# Designing a nanobody against a Micrococcales helix-turn-helix protein

This helix-turn-helix protein from Micrococcales presents helices and short loops in which nonpolar side chains lie among polar and charged ones. A binder has to cover the greasy patches while compensating any polar group it shields from water. No design here has been made or assayed; all structures and outcomes are computed.

Target sequence: MARSRVSDADREFGQHLGEYLRDVRTSAKLSAQQVAEASSLSIDTVRSIETGRIKAPSFFTVAHIASALGLGLDQIRDAIEVRQAGRRS

Starting nanobody: QVQLQESGGGLVQAGGSLRLSCAVSGSVYSIITMGWYRQAPGKQREFVASIASKGLTNYRDSVKGRFTISRDNAKNTVYLQMNSLKPEDTAVYYCNANVFLDRSTAPIYEYWGQGTQVTVSS

Co-folded model of the target and the binder:
């Protein structure tokens, strides 16, 4: 197993990213399988990103999921910043 | 205010075709998913088809191969081409959209049209 170099701050960011992507997917009534197929990812990878088990998914992985969900990268960044701000308040 | 307006419903003979349209009007930041649901009298509303921004589509099994969903992003319009219609397809068809209203993207809003009747006679 490759050693992780993800910091605690990066893990927190990855958790918010995963929560946001799951919220968008479920609100649009899409299954994890549908997103996986559209993103050319395994269903386990999609689930692991959504739960935060993958702390720092690659830019290309996030971009593929974003495309499948119809999200811009600016939307994702903004939503994570909102979640981080609410968490620190 | 966001509004969804369906059109294209009507009466058609079994084996025939019908094309439904639904346009989203009003101010939205982005439309994530558009889709079609249907409800026959005395039954729960059921999923028919959906389409995401890059053409990811999903279909209820009973309509695969007969129905095709498509989307015109320039017009914020979704279409449902219904071929080989059967009497069991008779229902009110509702357009659905899941959207972000502003750039905050915190809440996703679900909007529904008023429905359009599709009646398939034998």
């Amino acid at each position: 197993m490759a050693r992780s170099r993800v910091s605690d701050a990066d893990r927190e960011f990855g958790q918010h990213l995963g929560e946001y992507l799951r919220d968008v997917r479920t609100s649009a009534k899409l299954s994890a399988q549908q997103v996986a197929e559209a993103s050319s990812l395994s269903i386990d990878t999609v689930r692991s990103i959504e739960t935060g088990r993958i702390k720092a998914p690659s830019f290309f992985t996030v971009a593929h999921i974003a495309s499948a969900l119809g999200l811009g990268l600016d939307q994702i960044r903004d939503a994570i910043e909102v979640r981080q701000a609410g968490r620190r308040s | 205010q966001v509004q969804l307006q369906e059109s294209g419903g009507g009466l058609v003979q079994a084996g025939g075709s019908l094309r439904l349209s639904c346009a989203v009007s009003g101010s939205v930041y982005s439309i994530i998913t558009m889709g079609w649901y249907r409800q026959a009298p005395g039954k729960q509303r059921e999923f028919v088809a959906s389409i995401a921004s890059k053409g990811l589509t999903n279909y209820r099994d009973s309509v695969k191969g007969r129905f095709t969903i498509s989307r015109d992003n320039a017009k914020n319009t979704v279409y449902l081409q219904m071929n080989s219609l059967k009497p069991e397809d008779t229902a009110v068809y509702y357009c659905n959209a899941n959207v972000f209203l502003d750039r905050s993207t915190a809440p996703i809003y679900e909007y529904w049209g008023q429905g359009t009747q599709v009646t398939v006679s034998s």

Numbering runs sequentially along each chain, without an antibody scheme. Substitutions are always in the binder. Each candidate is built on and compared with the template, the best design so far.

## 1. A106S

A106, in CDR3, has no lasting contact with the target. A106S is predicted to leave affinity about as is, and the template stays. Serine also finds no partner. Binder R103 gains a salt bridge to target D74, perhaps offsetting contacts lost with target Q75 and Y20.

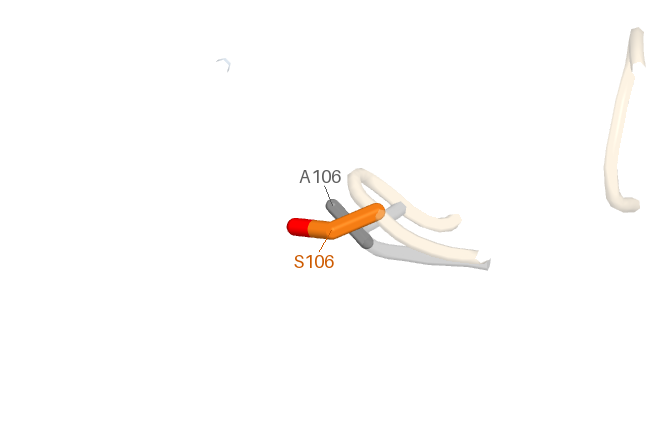
A106S, with the old side chain gray and the new one orange; target residues, blue in these close-ups, are too distant to appear. The close-ups each come from a single predicted structure, whose polar contacts are dashed; a bond that most other predictions lack is treated as absent in the text.

## 2. N58T, I108N

N58 in CDR2 rests against target Q34, and I108 in CDR3 against target S27. With both substitutions installed, the candidate is expected to be an equivalent binder, so neither is kept. T58 hydrogen-bonds to Q34 and N108 still meets S27. These polar partners seem to accommodate either set of side chains.

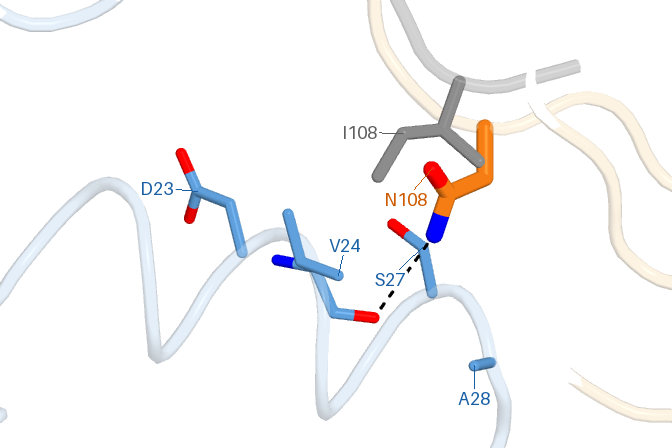
I108N beside target D23, V24, S27 and A28.

## 3. N96L, N98D, T105I, E110Y

Within CDR3, N96 and E110 hold no steady contact, N98 grazes target S27, and T105 brushes target Y20, Q75 and A79. This mutant's predicted binding is diminished, and it is dropped. It yields no reliable bound structure, so contacts cannot single out a cause.

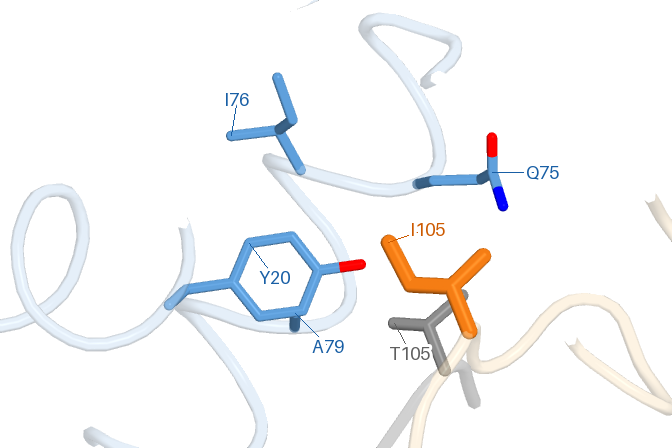
T105I laid onto the template's pose, near target Y20, Q75, I76 and A79.

## 4. S50T, K54V, L56V, T105P

In CDR2, S50 has no steady partner, K54 lies against target S67, and L56 against target L30 and A38. T105 only skims the target. The set improves predicted affinity and becomes the template.

P105 packs against target Y20, D78 and A79, with a backbone hydrogen bond to Y20. V54 meets target A38 and A68, V56 meets Q34, E37 and A38, and T50 grazes Q34. Proline may stiffen CDR3, and valine plausibly suits the alanines better than lysine would, but no substitution is isolated.

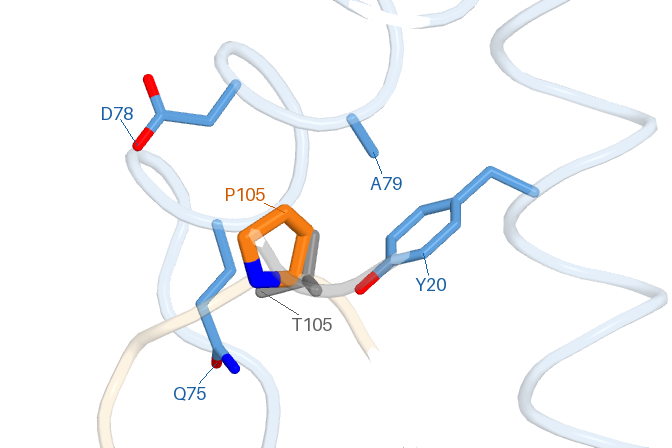
T105P among target Y20, Q75, D78 and A79.

## 5. T33N, A106S

T33 in CDR1 hydrogen-bonds to the backbone of target A28 and packs against A28 and L30; A106 has no steady contact. With this pair installed, the model expects a superior binder, and both carry forward.

The pose shifts. N33 keeps the A28 bond, and both it and binder T50 now touch target K29, whose backbone gains a hydrogen bond from binder N58. This closer fit around the target loop may explain the gain. S106 still has no partner, which points toward T33N, although A106S alone was neutral only on an earlier template.

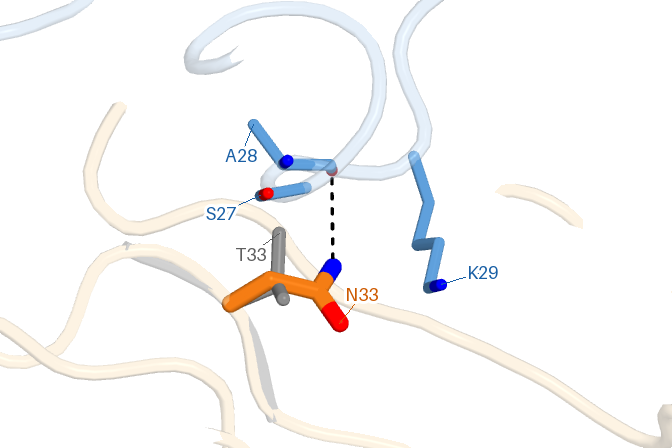
T33N with target S27, A28 and K29, the old binder laid onto the new pose.

## 6. N58M

N58 hydrogen-bonds to target Q34 and to the backbone of target K29. The mutant's computed binding is diminished, and asparagine stays. M58 merely leans on Q34, the pose moves, and binder N33 and T50 lose K29. Methionine cannot replace the amide's hydrogen bonds, which probably anchor this pose.

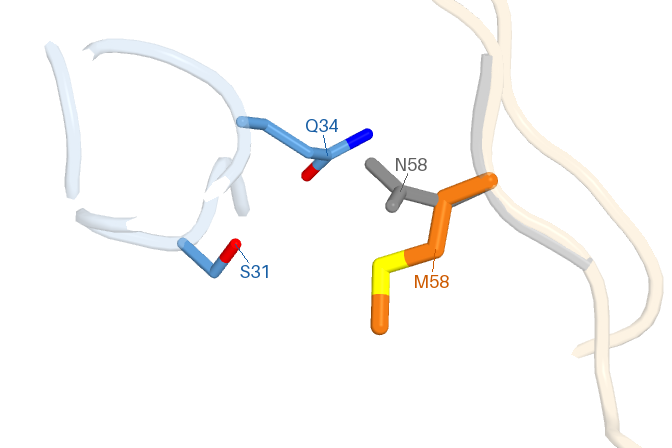
N58M near target S31 and Q34, the old binder laid onto the new pose.

## 7. I32Y, F100Y, S104M, I108V

I32 touches target A28, F100 target L71, and I108 target V24 and S27, while S104 hydrogen-bonds to the backbone of target Q75. These substitutions sharply weaken predicted affinity and are discarded. No dependable pose emerges. Tyrosine may crowd position 32 and methionine lacks serine's hydroxyl, but the causes cannot be separated.

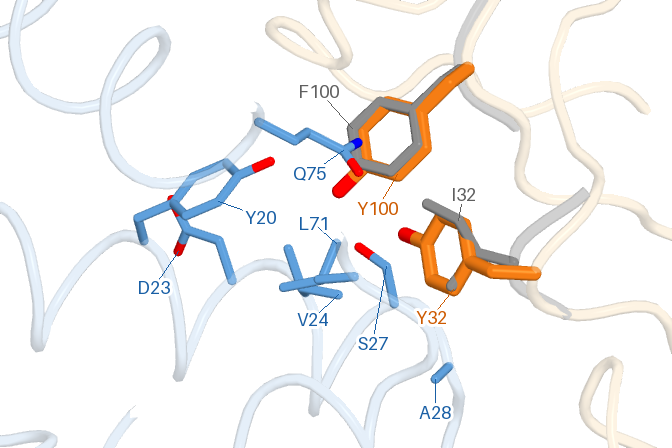
I32Y and F100Y laid onto the template's pose, near target Y20, V24, A28 and L71.

## 8. I32V, S53T, T57Y, F100L

I32 and F100 cover target A28 and L71, while S53 and T57 graze target L69 and Q34, respectively. With all four substitutions installed, an inferior binder is predicted, and the template stands.

In a shifted pose, V32 moves to target V24 and L100 to Q75. T53 remains marginal, and the Y57 backbone bonds to Q34. Binder N33 trades its A28 backbone bond for one to target S27. The smaller side chains at 32 and 100 may let the binder slide.

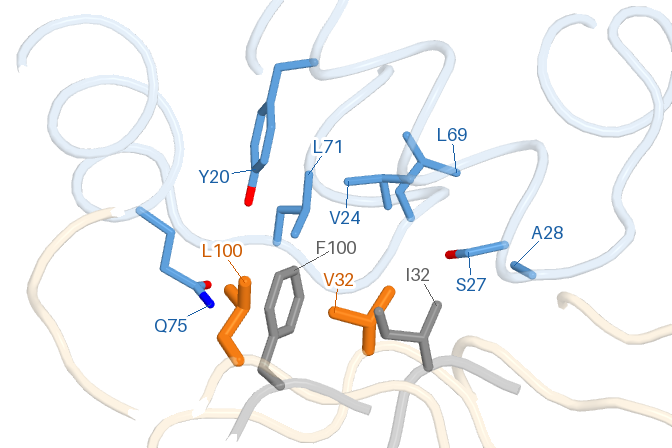
I32V and F100L near target Y20, V24, A28, L71 and Q75.

## 9. T50S, A52G, S53E, V56E

T50 touches target K29, A52 and V56 flank target L30, and S53 skims target L69. V56 also reaches target Q34. Predicted binding is greatly diminished in this mutant, which is set aside. No trustworthy pose results. Removing methyl groups and placing charges beside leucines could both undermine nonpolar packing.

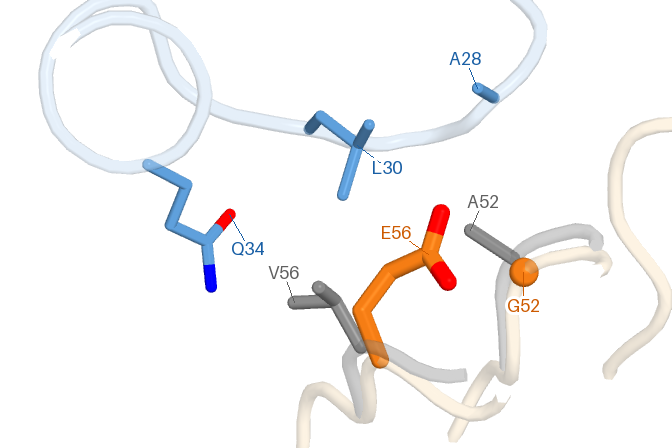
V56E and A52G laid onto the template's pose, near target A28, L30 and Q34.

## 10. I32D, S104T

I32 sits on target A28, and S104 bonds to the backbone of target Q75. The pair weakens predicted affinity severely and is not kept. The model cannot place this candidate with confidence. Aspartate is the likelier cause, since burying a carboxylate against alanine is costly, though S104T may contribute.

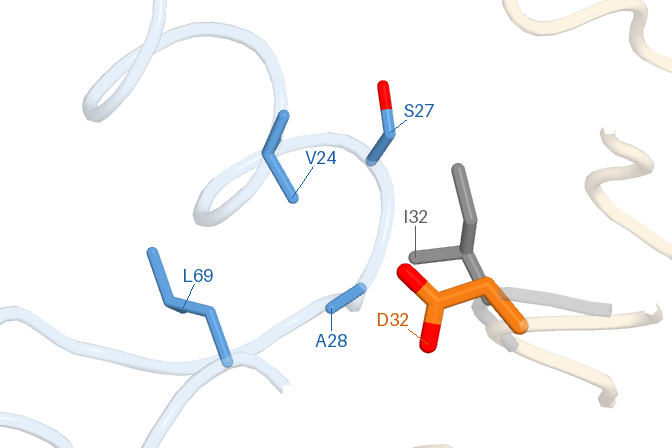
I32D laid onto the template's pose, near target V24, S27, A28 and L69.

## 11. V56Y, N58T, N98T, P105F

V56 contacts target L30 and Q34, N58 bonds to target K29 and Q34, N98 bonds to the backbone of target S27, and P105 touches target D78 and V82. With these substitutions installed, a far inferior binder is expected, so the template holds.

Y56 meets target L30 and A38, T98 retains the S27 bond, and F105 packs against target Q75 with a backbone bond to Y20. T58 loses both hydrogen bonds. Threonine, tolerated in candidate 2, may be too short now that the pose involves the K29 backbone, though the other substitutions could share the cost.

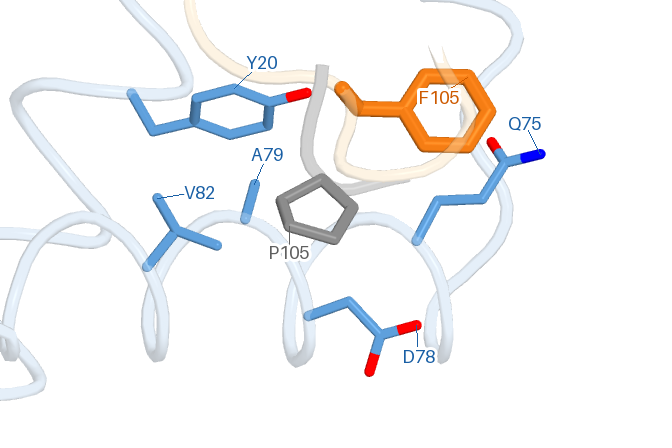
P105F among target Y20, Q75, D78, A79 and V82.

## 12. N33S, S53R, V56T, N98R

N33 and N98 bond to the backbone of target A28 and S27, respectively. S53 grazes target L69, and V56 contacts target L30 and Q34. The mutant's modelled binding is much diminished, and it goes no further. Without a reliable pose, the cause is uncertain: serine may fall short of A28, and arginine may be repelled by target K29.

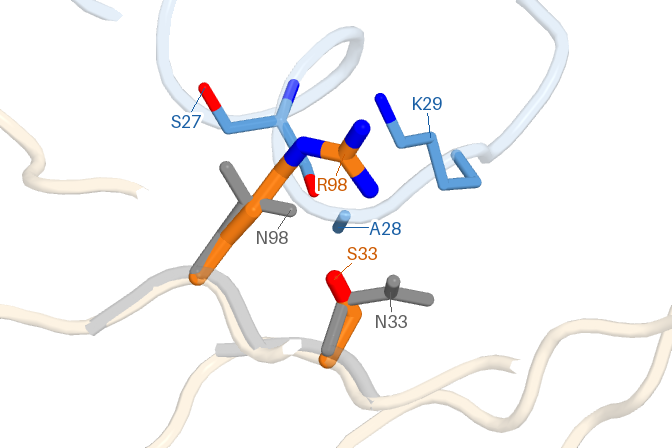
N98R and N33S laid onto the template's pose, near target S27, A28 and K29.

## 13. T50S, N98D

T50 rests on target K29, and N98 bonds to the backbone of target S27. The two substitutions greatly weaken predicted affinity, and neither is retained.

D98 forms a salt bridge with K29, but the S27 bond goes, S50 loses contact, and binder N33 loses its bond to target A28. Aspartate cannot donate to a backbone carbonyl as asparagine can, and a surface salt bridge apparently does not repay the combined losses.

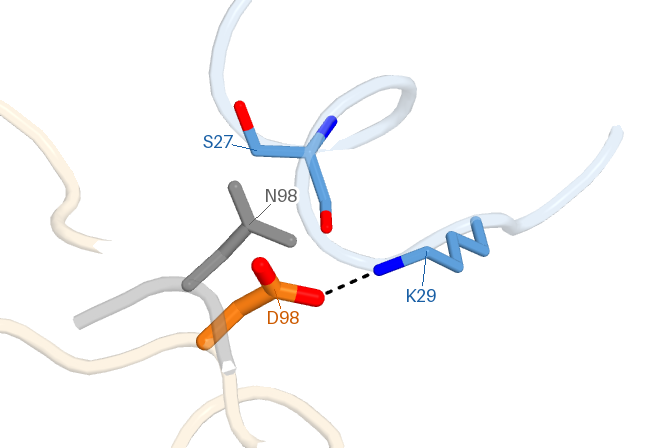
N98D beside target S27 and K29.

## 14. P107E

P107 in CDR3 has no steady target contact. With P107E installed, the candidate is predicted to be a superior binder and becomes the template.

E107 has no steady partner either, so the effect looks indirect. Binder P105 gains target Q75 and a backbone bond to Y20 while leaving V82. Binder I32 gains target S27, and V56 loses target Q34. Removing the proline may let CDR3 settle differently.

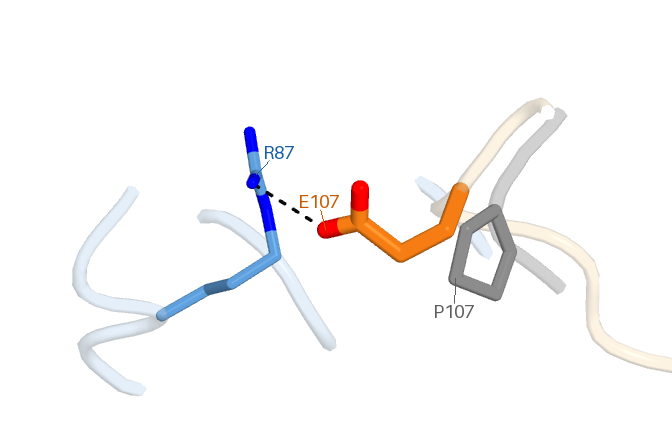
P107E near target R87.

## 15. I108V

I108 spans target D23, V24 and S27. The mutant shows diminished binding in the model, so isoleucine stays. V108 reaches only S27, and binder I32 loses that residue. The missing carbon probably costs reach along the helix. Asparagine was tolerated in candidate 2, but there position 108 had only S27 to cover.

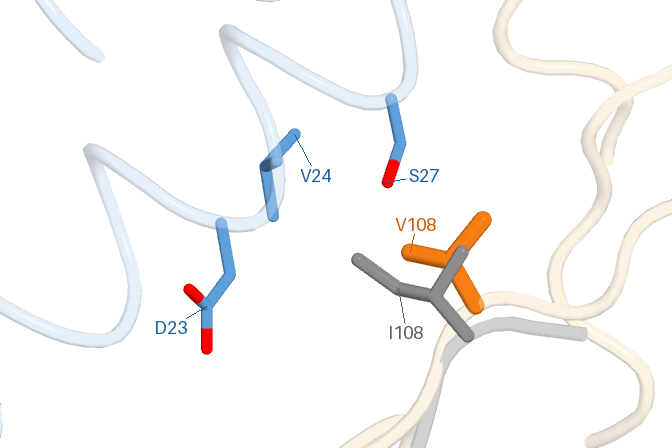
I108V against target D23, V24 and S27.

## 16. V56L

V56 lies against target L30. V56L leaves predicted affinity essentially unchanged, and the template is retained. Leucine makes the same contact, suggesting that either aliphatic side chain covers L30 adequately.

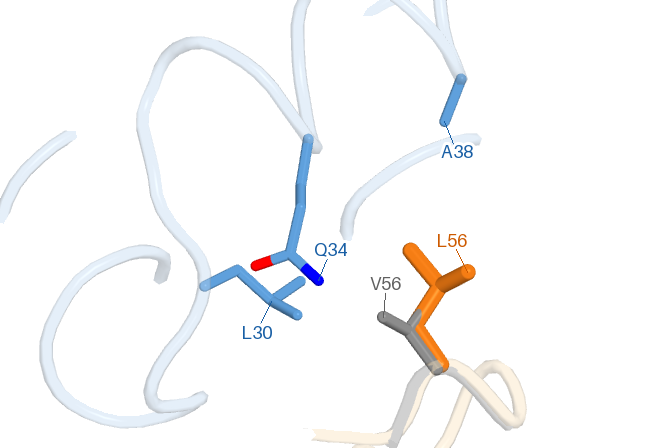
V56L near target L30, Q34 and A38.

## 17. S106R

In the current template, S106 packs against target A79 and V82 and has a backbone hydrogen bond with target R83. With S106R installed, the prediction is an inferior binder, and serine remains.

R106 keeps A79 and V82 and adds target D78, but its backbone bonds to target Y20 instead. Binder P105 loses its own Y20 bond and its packing on target Q75, gaining a backbone bond there. The long side chain seems to push the loop out of register.

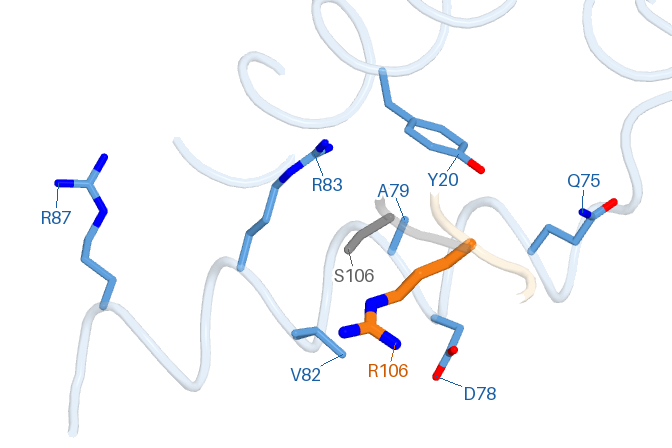
S106R among target Y20, D78, A79, V82 and R83.

## 18. S53G, V56L

S53 grazes target L69, and V56 touches target L30. Predicted binding is preserved in the double mutant, so the template is unchanged. G53 makes no steady contact and L56 still covers L30. The serine side chain apparently contributes little.

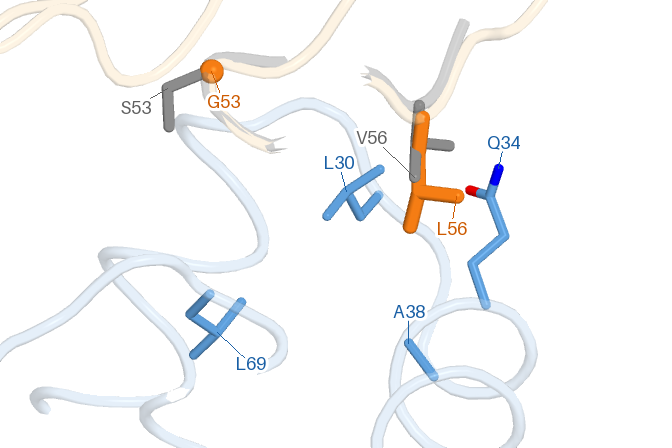
V56L and S53G near target L30, Q34, A38 and L69.

## 19. S53G, V56L, R103S, S104G

S53 and V56 meet target L69 and L30 as before. R103 has no steady partner, and S104 now only brushes target D78. The set improves predicted affinity, and all four substitutions are kept.

Only L56 among the new residues holds a contact, again with L30. Binder F100 gains target Y20, while N98 loses its bond to target S27. Since the CDR2 pair was neutral in candidate 18, the gain probably comes from R103S, S104G or both, perhaps by freeing CDR3 to seat F100.

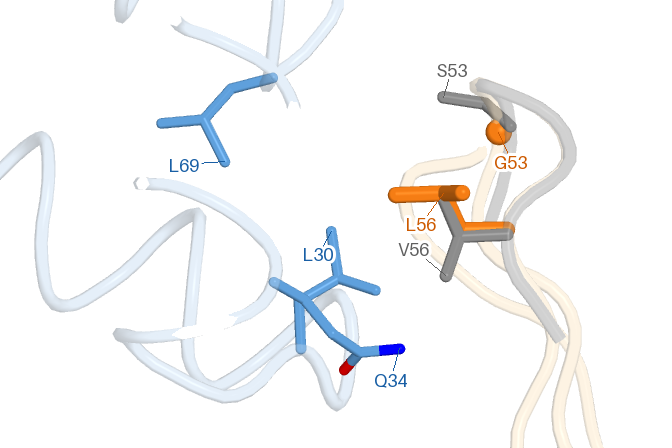
V56L and S53G near target L30, Q34 and L69.

## The resulting design

Candidate 19 is the best overall, with a confidently modelled interface and far better predicted binding than the start. It carries T33N, S50T, S53G, K54V, R103S, S104G, T105P, A106S and P107E, with position 56 back to leucine.

Final sequence: QVQLQESGGGLVQAGGSLRLSCAVSGSVYSIINMGWYRQAPGKQREFVATIAGVGLTNYRDSVKGRFTISRDNAKNTVYLQMNSLKPEDTAVYYCNANVFLDSGPSEIYEYWGQGTQVTVSS

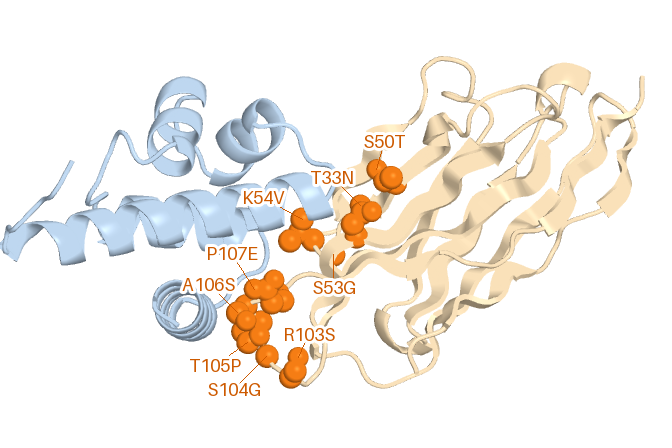
The final complex, with the target pale blue, the binder pale orange and side chains that differ from the start as orange spheres.

## What this target wants

The predictions favor neutral hydrogen-bonding groups along the target's backbone at A28 and K29. Binder N33 and N58 supply them, with N58 also bonding to target Q34. Binder T50 packs against K29 and N98 against target S27.

Around this polar center, they favor nonpolar cover from the binder: I32 on target S27 and A28, A52 and leucine or valine at 56 on L30, V54 on L69, F100 on Y20 and L71, and I108 across D23, V24 and S27. Of these, only 56 and 108 were varied alone.

In CDR3, the models favor P105 against target Y20 and Q75, a small residue at 106 against A79 and V82, and glutamate over proline at 107. Small residues at 103 and 104 appear to help indirectly.

They disfavor methionine at 58, valine at 108 and arginine at 106. New charges at 32, 53, 56 and 98 are also best avoided, although that evidence comes only from combined substitutions.